# A Minibinder for a Pirellulaceae Leucine-Rich Repeat Protein

Let me start with a tryptophan. It sits in a helix of our target, a leucine-rich repeat domain-containing protein from a Pirellulaceae bacterium, just past a loop ending in proline and isoleucine. Nearby, the target's strands offer hydrophobic side chains flanked by charged ones. Against this site we had an 81-residue minibinder.

Here is the target: MAVMVLLGVGFGWFGWKLREAERQRRAVEAIRKAGGLVMYDYEFDESGTPIWERKRRAGPRKLLGEGFFADVVVVSLDERTEDCDVVLEHVKGLTNLESLHLCGTQITDRGLDNLKGLTNLEFLDLVGTQVTSEGIEELRKAVPNCEIRH

And here is the starting binder: GYYGYIVKVANDDDDIYIELEMDNAIVVLFKDDGRFYKSITRKDKKRRGQPYLAKDVEIDDDFNEVSFKDPDGEKYVFEKQ

Predicted structure:
């Protein structure tokens, strides 16, 4: 009986992990199609500096889907990004995201609603966007530890 | 403008990576999908480097000098030590 329950819990967790990885994969695909940059946790050294070896570390992960063994931690968009609101709907699913750069994008306060669940977000750059002080203050309530540049 | 020194260069057929040093930051210039990004990692902060699109990237063939601009037009110049 205990073995059957443990196997059931393990199978449920695996299914959940597969769904989460697929959401991340789709988000990465959408961000890259829109011209954005995506960086995974393995692409940085312990000091937070991007490393040259990042491509070699990606190889095995690509065979299993980039979302299964690694988390997207940085996303950068710029003024060339098309359909920014649609892209942010995908960013909403990147629950381990630490830094988000939206400088020069057409994001408004409405787009900020997608960020309220990103509890791991540590840095958000909104310089040159259409967001208001009111929108930023609402966002601060949801992500109080996030440094917001505006 | 900002000034500093080239610390490390690595490249292959498709990609280039240049580590640059300023007084209080390490700057990495790297290529992704044909575009150059600069990532600045502050030495006095514990967070990942912050990547921004780099503009007007000029890299000397012998890596004696690297320059680029950030999105605000601020120029960065780095030289071989």
């Amino acid at each position: 009986m205990a073995v059957m329950v443990l196997l059931g819990v393990g199978f449920g967790w695996f299914g959940w992990k597969l769904r989460e990885a697929e959401r991340q994969r789709r988000a990465v695909e959408a961000i890259r199609k829109a011209g954005g940059l995506v960086m995974y946790d393995y692409e940085f050294d312990e000091s937070g500096t991007p490393i040259w070896e990042r491509k070699r570390r990606a190889g095995p992960r690509k065979l299993l889907g980039e979302g299964f063994f690694a988390d997207v931690v940085v996303v950068s968009l710029d003024e060339r990004t098309e359909d920014c609101d649609v892209v942010l709907e995908h960013v909403k699913g990147l629950t381990n995201l630490e830094s988000l750069h939206l400088c020069g994008t057409q994001i408004t306060d409405r787009g900020l609603d997608n960020l309220k669940g990103l509890t791991n977000l540590e840095f958000l750059d909104l310089v040159g966007t259409q967001v208001t002080s009111e929108g930023i203050e609402e966002l601060r309530k949801a992500v109080p530890n996030c440094e917001i540049r505006h | 403008g900002y000034y500093g020194y080239i610390v490390k260069v690595a490249n292959d057929d498709d990609d280039i990576y240049i580590e640059l040093e300023m007084d209080n930051a390490i700057v990495v210039l790297f290529k992704d999908d044909g575009r150059f990004y600069k990532s600045i990692t502050r030495k006095d902060k514990k967070r990942r480097g912050q990547p921004y699109l780099a503009k007007d990237v000029e890299i000397d063939d012998d890596f004696n000098e690297v320059s680029f601009k950030d999105p605000d037009g601020e120029k960065y110049v780095f030289e071989k030590q």

Every structure and binding outcome I'll describe was estimated by computer, and none has been measured. A script chose the replacements, and each candidate was built from the current lead and compared with it.

## The tryptophan and the central strands

The first candidate was Y17V+Y37M, and the model's verdict was greatly impaired binding. Binder Tyr17, in strand 2, had lain against the target's Pro50, Ile51 and Trp52 and hydrogen-bonded to the Pro50 backbone. Valine reached only Trp52, and binder Asp12 and Asp15 lost touch with that tryptophan. Methionine at 37 still met the target's Leu37. Valine may have been too short, though losing the ring at 37 could also have mattered.

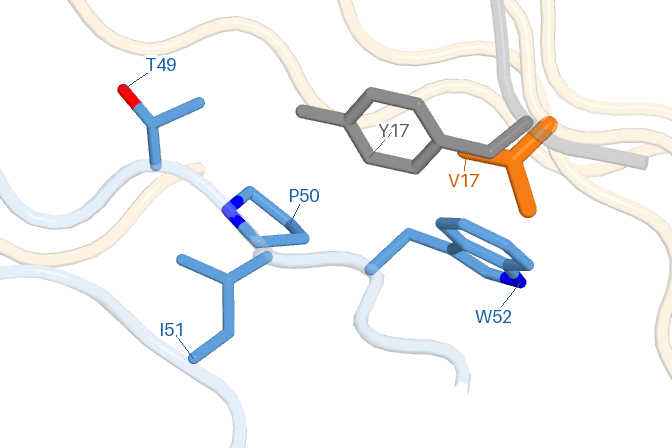
Y17V beside target Thr49, Pro50, Ile51 and Trp52, with the old side chain gray, the new one orange and target residues blue, as in all close-ups. Each close-up shows one of several predicted models, with close polar atoms joined by dashes; the text goes by what most predictions agree on, which may be fewer bonds.

After I16P+R48Q, the modelled interface was plausibly less stable. Binder Arg48, in a loop, had rested against the target's Phe44 and Val73 and formed a salt bridge with Glu98. Glutamine, shorter and uncharged, kept none of that. Position 16 had hardly any contact to lose, but proline can disrupt a strand, so either replacement could have hurt.

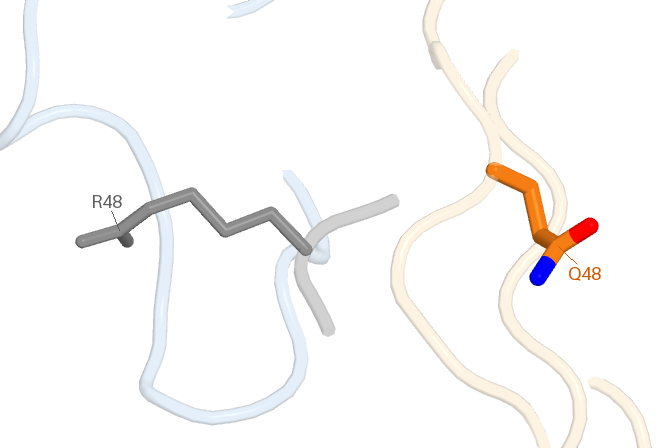
R48Q, with the old binder laid onto the new pose and no target residue close enough to draw.

I'd call A10E+P51V a predicted winner for binding the target. Binder position 10 touched the target's Trp52 before and after. In strand 5, valine gave up proline's contact with target Leu37 but kept Met39, Val74, His101 and the backbone hydrogen bond to Ser76. It also added a backbone bond to His101, perhaps helped by having the amide hydrogen that proline lacks. Neither replacement was tested alone, and both went forward into the new lead.

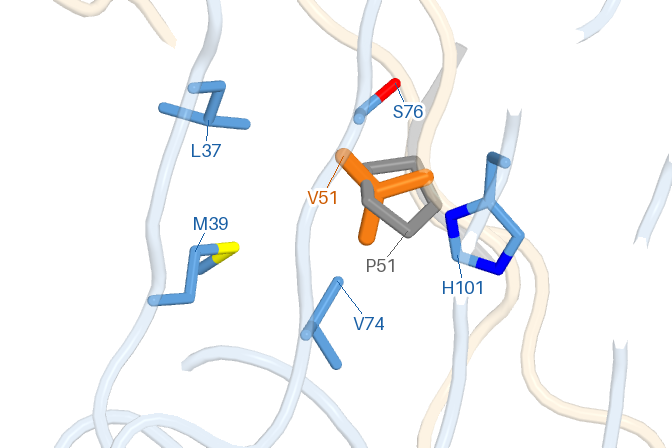
P51V among target Leu37, Met39, Val74, Ser76 and His101.

The predicted affinity with N11K+Y17L+S39A roughly equalled that of the current lead, so the lead stayed. Binder Leu17 lost tyrosine's contacts with the target's Pro50 but held Ile51 and Trp52, suggesting that the hydroxyl was dispensable if the side chain reached far enough. Binder Ala39 still met target Pro50, and position 11 remained peripheral.

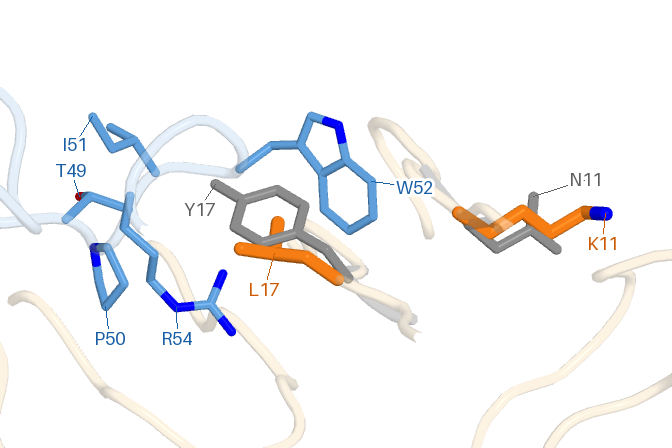
Y17L and N11K near target Thr49, Pro50, Ile51, Trp52 and Arg54.

## Around the target's Arg149

With I16L+D72Y, the binder was expected to hold on about as tightly as the current lead. Binder Asp72, in a loop, had formed a salt bridge with the target's Arg149. Tyrosine instead spread across Cys103, Val127 and Arg149 and hydrogen-bonded to Asp125 and Arg149, which may have been an even trade. Binder Leu16, like isoleucine, only grazed target Trp52.

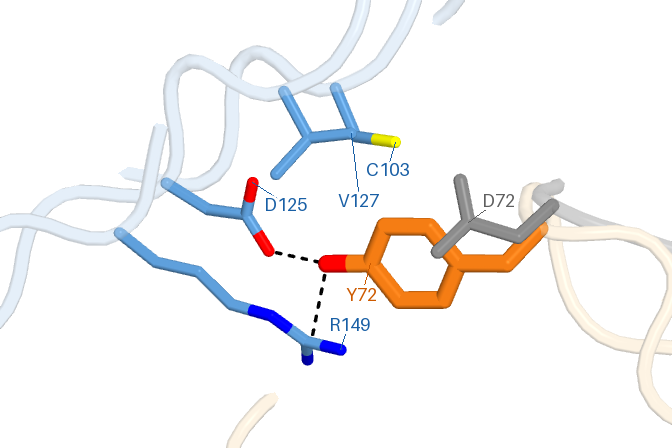
D72Y with target Cys103, Asp125, Val127 and Arg149.

For S39T+D72G, the model returned impaired binding. Glycine gave up the bridge to the target's Arg149 and offered no contact in exchange, while binder Lys45 lost its bridge to target Glu147. Binder Thr39 met target Pro50 as serine had, although its extra methyl might have been awkward there.

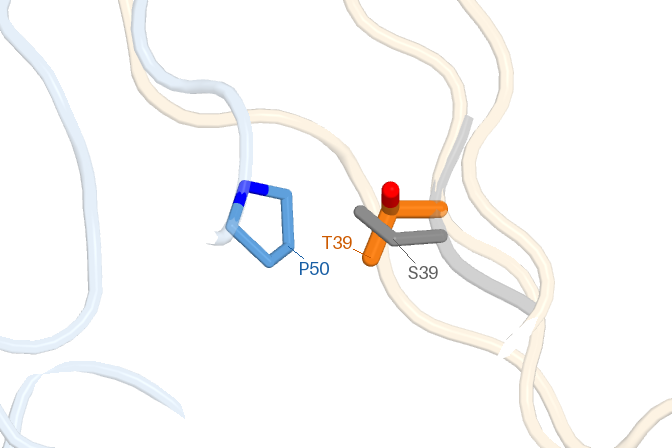
S39T beside target Pro50.

## The loop facing the target's Phe44 and Glu98

Following Y17L+I26Q+G49L, the predicted interface was plausibly as stable as before. Binder Gly49 had made a backbone hydrogen bond with the target's Gly48. Leucine traded it for contact with Phe44, Gly48, Val73, Val74 and Glu98, plus backbone bonds to Ser99 and His101. Binder Gln26 bonded to target Thr49, and Leu17 behaved as before. But binder Thr41 lost target Gly48 and binder Lys45 lost its salt bridge, so gains and losses may have cancelled.

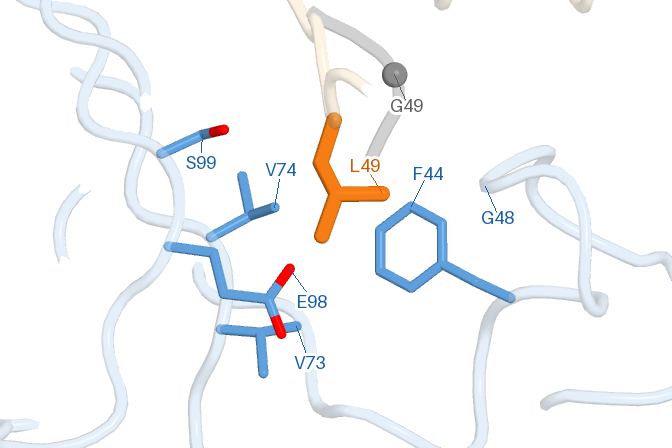
G49L among target Phe44, Gly48, Val73, Val74, Glu98 and Ser99.

Y37L+G49R I'd call a loser, going by the prediction. Binder Arg49 reached the target's Phe44 and Val73 and bridged to Glu98, but its neighbor Arg48 lost Phe44, so the arginines may have competed for that patch. In strand 4, leucine kept tyrosine's contact with target Leu37, while binder Asp32 lost its own. As with methionine earlier, removing the ring might have contributed.

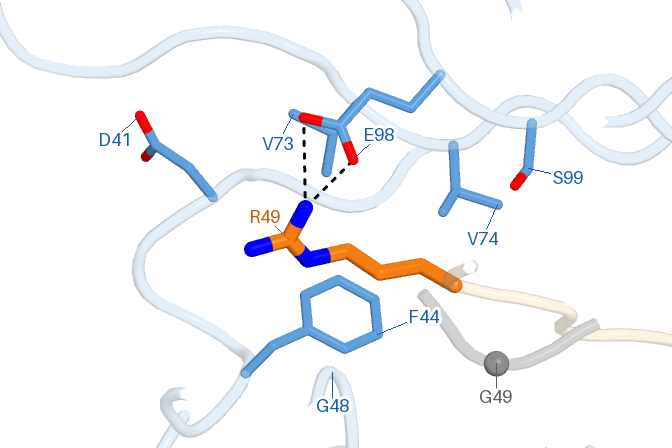
G49R with target Asp41, Phe44, Gly48, Val73, Val74, Glu98 and Ser99.

The computed affinity with N11A+R48A trailed that of the current lead. Of binder Arg48's partners on the target, alanine kept Phe44 and lost Val73, Val74 and Glu98. The bridge from binder Lys45 went too. Since position 11 only skimmed the target either way, I suspect the shortening at 48, which would fit the glutamine result.

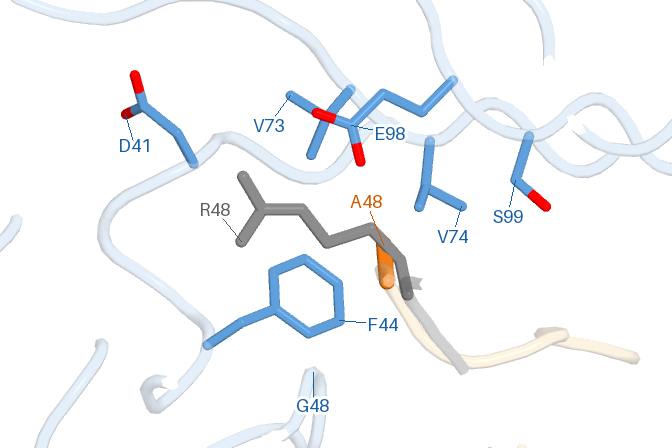
R48A with target Asp41, Phe44, Gly48, Val73, Val74, Glu98 and Ser99.

## The charged rims

After V28H+R35W+L53R, the binder was predicted to hold on far more loosely than the current lead. Binder Arg35 had hydrogen-bonded to the backbone of target Gly35, and tryptophan found no lasting partner. Binder Arg53 took over that bond and turned leucine's contact with target Asp78 into a salt bridge, though close to the like-charged Arg80. Binder His28 leaned on target Thr49, while binder Tyr17 and Ser39 lost target Pro50 and Tyr37 lost target Leu37. The new polar contacts apparently couldn't make up for that lost packing.

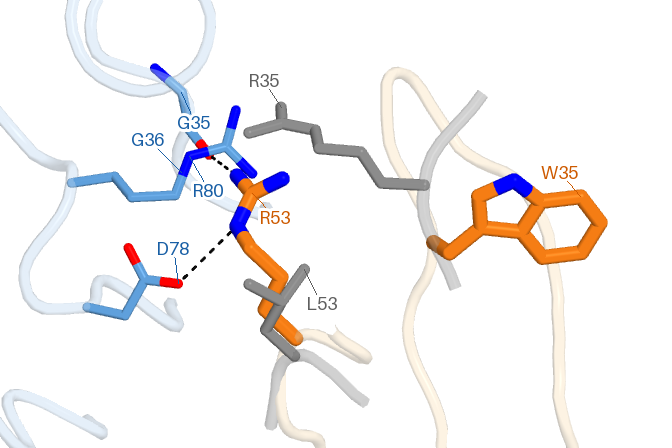
L53R and R35W near target Gly35, Gly36, Asp78 and Arg80.

The model gave F30L+K31Y+K45E sharply impaired binding. Binder Phe30, in strand 3, had touched the target's Met39 and Arg54, and leucine exchanged Met39 for Pro50. Binder Tyr31 lost lysine's backbone bond to target Arg54. Binder Glu45 put a negative charge where lysine had paired with target Glu147, and that contact vanished. Any of these could have contributed.

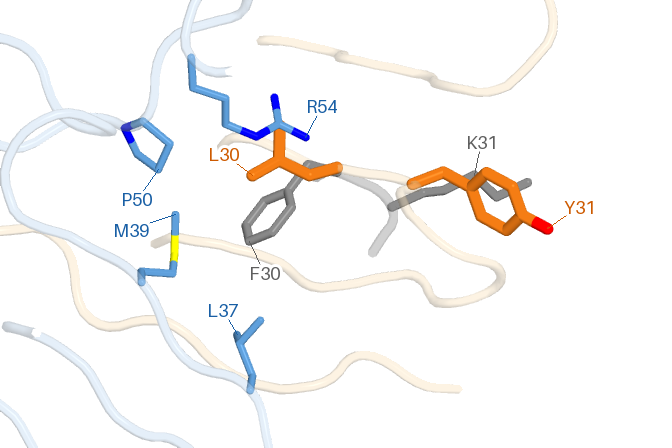
F30L and K31Y near target Leu37, Met39, Pro50 and Arg54.

K31L+R47Y+R48M left the modelled interface plausibly as stable as the current lead's. Binder Met48 could form no salt bridge, yet it covered the target's Phe44, Val73, Val74 and Glu98. Set beside glutamine and alanine, that suggests a long, largely nonpolar reach mattered more than charge. Binder Tyr47 kept arginine's contact with target Phe123, added Glu122, and swapped the Glu147 bridge for a hydrogen bond. Binder Leu31 preserved the backbone bond to target Arg54.

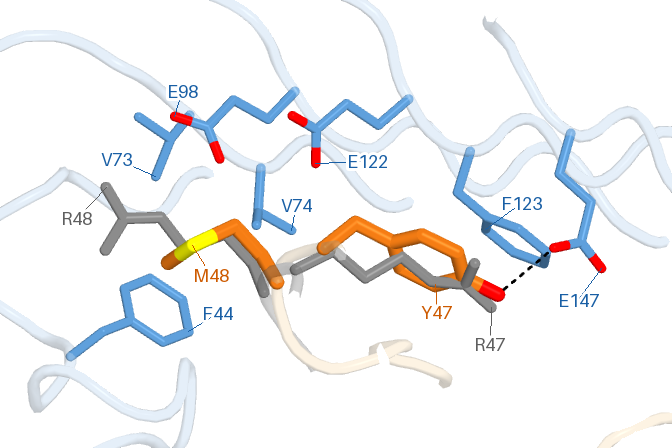
R48M and R47Y with target Phe44, Val73, Val74, Glu98, Glu122, Phe123 and Glu147.

I'd call N11D+I26A+L53S neutral for predicted binding. Binder Ser53 replaced leucine's packing against the target's Asp78 with a hydrogen bond, reasonable chemistry beside a carboxylate. Binder Lys55 also gained a bridge to Asp78, but came near the target's positive Arg80. Binder positions 11 and 26 stayed at the fringe.

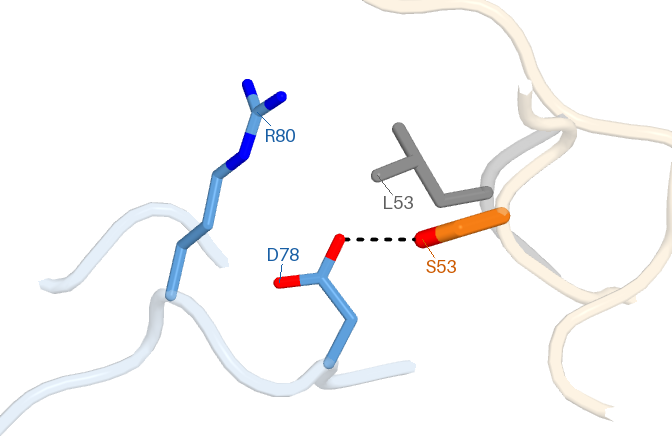
L53S beside target Asp78 and Arg80.

With K45Y+K55D, the expected affinity fell below that of the current lead. These binder loop lysines had bridged to the target's Glu147 and Glu79, respectively, and neither replacement kept a stable contact. Aspartate would be poorly suited to facing a glutamate. The Lys45 bridge had already disappeared once in a neutral candidate, so I wouldn't blame its loss alone.

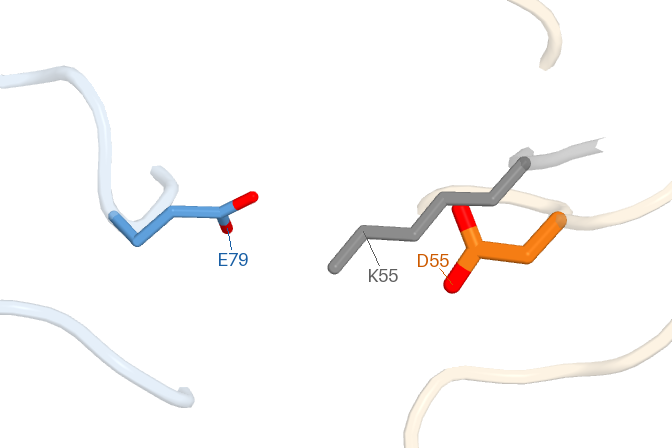
K55D near target Glu79.

## The binder's fifth strand and its surroundings

With R35L+V51F, the modelled binder held on more loosely than the current lead. Binder Phe51 kept valine's contacts and added the target's Leu37, Phe44 and Pro50. However, binder Phe30 lost target Arg54, and Thr41 lost contacts with target Gly48 and Thr49, so the ring may have displaced its neighbors. Binder Leu35 also gave up arginine's bond to the target's Gly35 backbone, which offers another explanation.

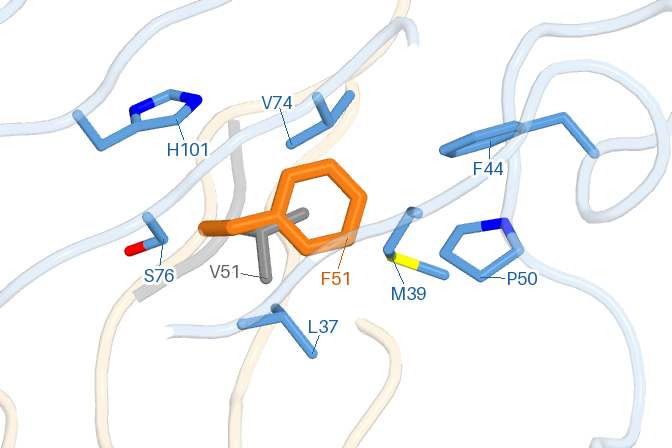
V51F among target Leu37, Met39, Phe44, Pro50, Val74, Ser76 and His101.

For I16L+Y17L+Q50E, the model returned improved binding. Binder Glu50 kept glutamine's contact with the target's Phe123 and added a salt bridge to Arg149, while binder Asp72 lost its bridge to that arginine. Binder Leu17 again held target Ile51 and Trp52, and Leu16 stayed marginal. Both leucines had appeared in neutral candidates, so the glutamate is my likeliest explanation, though it was never isolated. All three replacements went forward into the new lead.

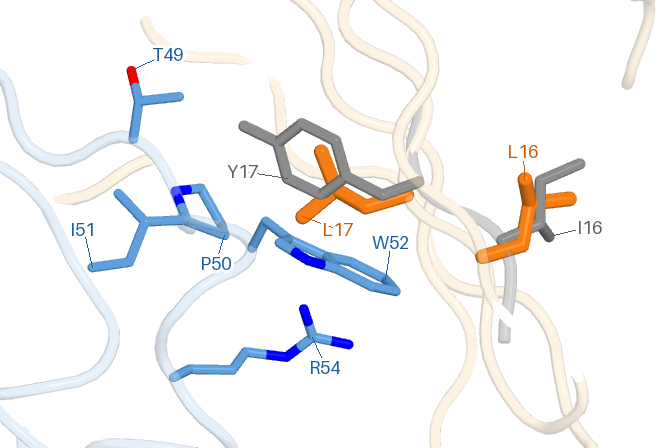
Y17L and I16L near target Thr49, Pro50, Ile51, Trp52 and Arg54.

After S39L+K45H+E50H, the predicted interface was plausibly much less stable. Binder His50 touched the target's His101 and Phe123 but lost the Arg149 bridge, which returned to binder Asp72. Binder His45 lost the bridge to target Glu147. Binder Leu39 still met target Pro50, but Leu17 lost target Ile51, and Phe30 and Lys31 lost target Arg54. Crowding at 39 would fit the earlier results with alanine and threonine, though the lost charges could equally be responsible.

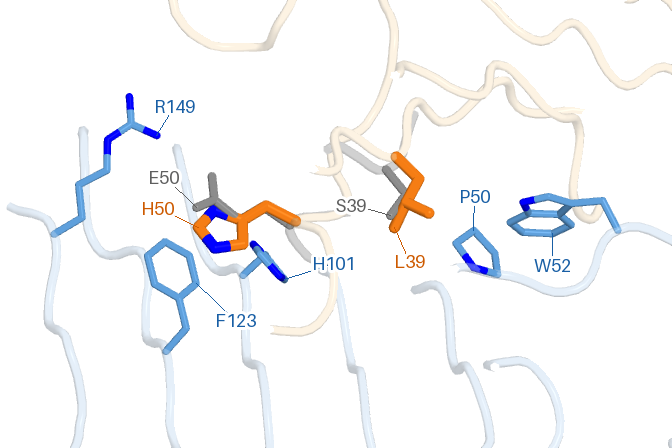
E50H and S39L with target Pro50, Trp52, His101, Phe123 and Arg149.

## What this target wants

The best design overall carried A10E+I16L+Y17L+Q50E+P51V. It was predicted to bind far better than the starting binder, with a confidently modelled interface.

Here is its sequence: GYYGYIVKVENDDDDLLIELEMDNAIVVLFKDDGRFYKSITRKDKKRRGEVYLAKDVEIDDDFNEVSFKDPDGEKYVFEKQ

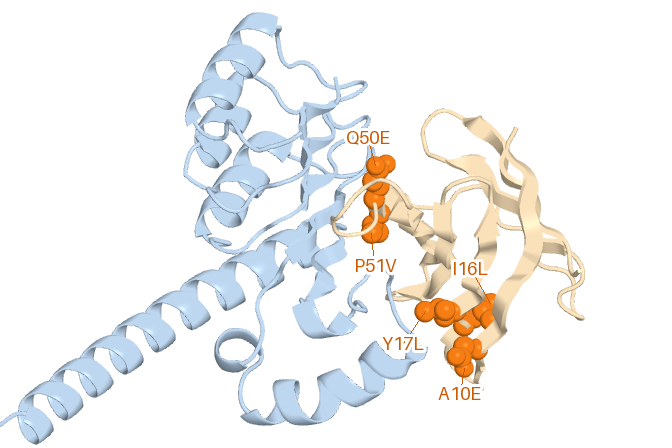
The whole final complex, with the target pale blue, the binder pale orange and side chains that differ from the start as orange spheres.

These replacements came in groups, so my advice is an inference about what the predictions favor. In the center, they favor a compact hydrophobic residue such as valine at binder position 51, against the target's Met39 and Val74, with its backbone bonded to Ser76 and His101. On either side, they favor glutamate at 50, facing target Arg149, and the unchanged tyrosine at 52, bonded to target Asp125. Binder position 48 appears to need the reach of arginine or methionine across target Phe44, Val73 and Val74.

Toward the target's Trp52, the predictions favor leucine or tyrosine at binder position 17, with a small residue at 39 beside target Pro50. They support keeping the binder's aromatic rings at 30 and 37 over target Met39 and Leu37, its arginine at 35, and its lysines at 45 and 55 opposite target glutamates.

They argue against shortening binder residues 17 or 48 to the point of losing their contacts, adding bulk at 39 or 51, putting proline in strand 2, or setting an acid against the target's acids. Above all, they favor new contacts that leave the existing packing intact, since extra contacts alone often brought no predicted gain.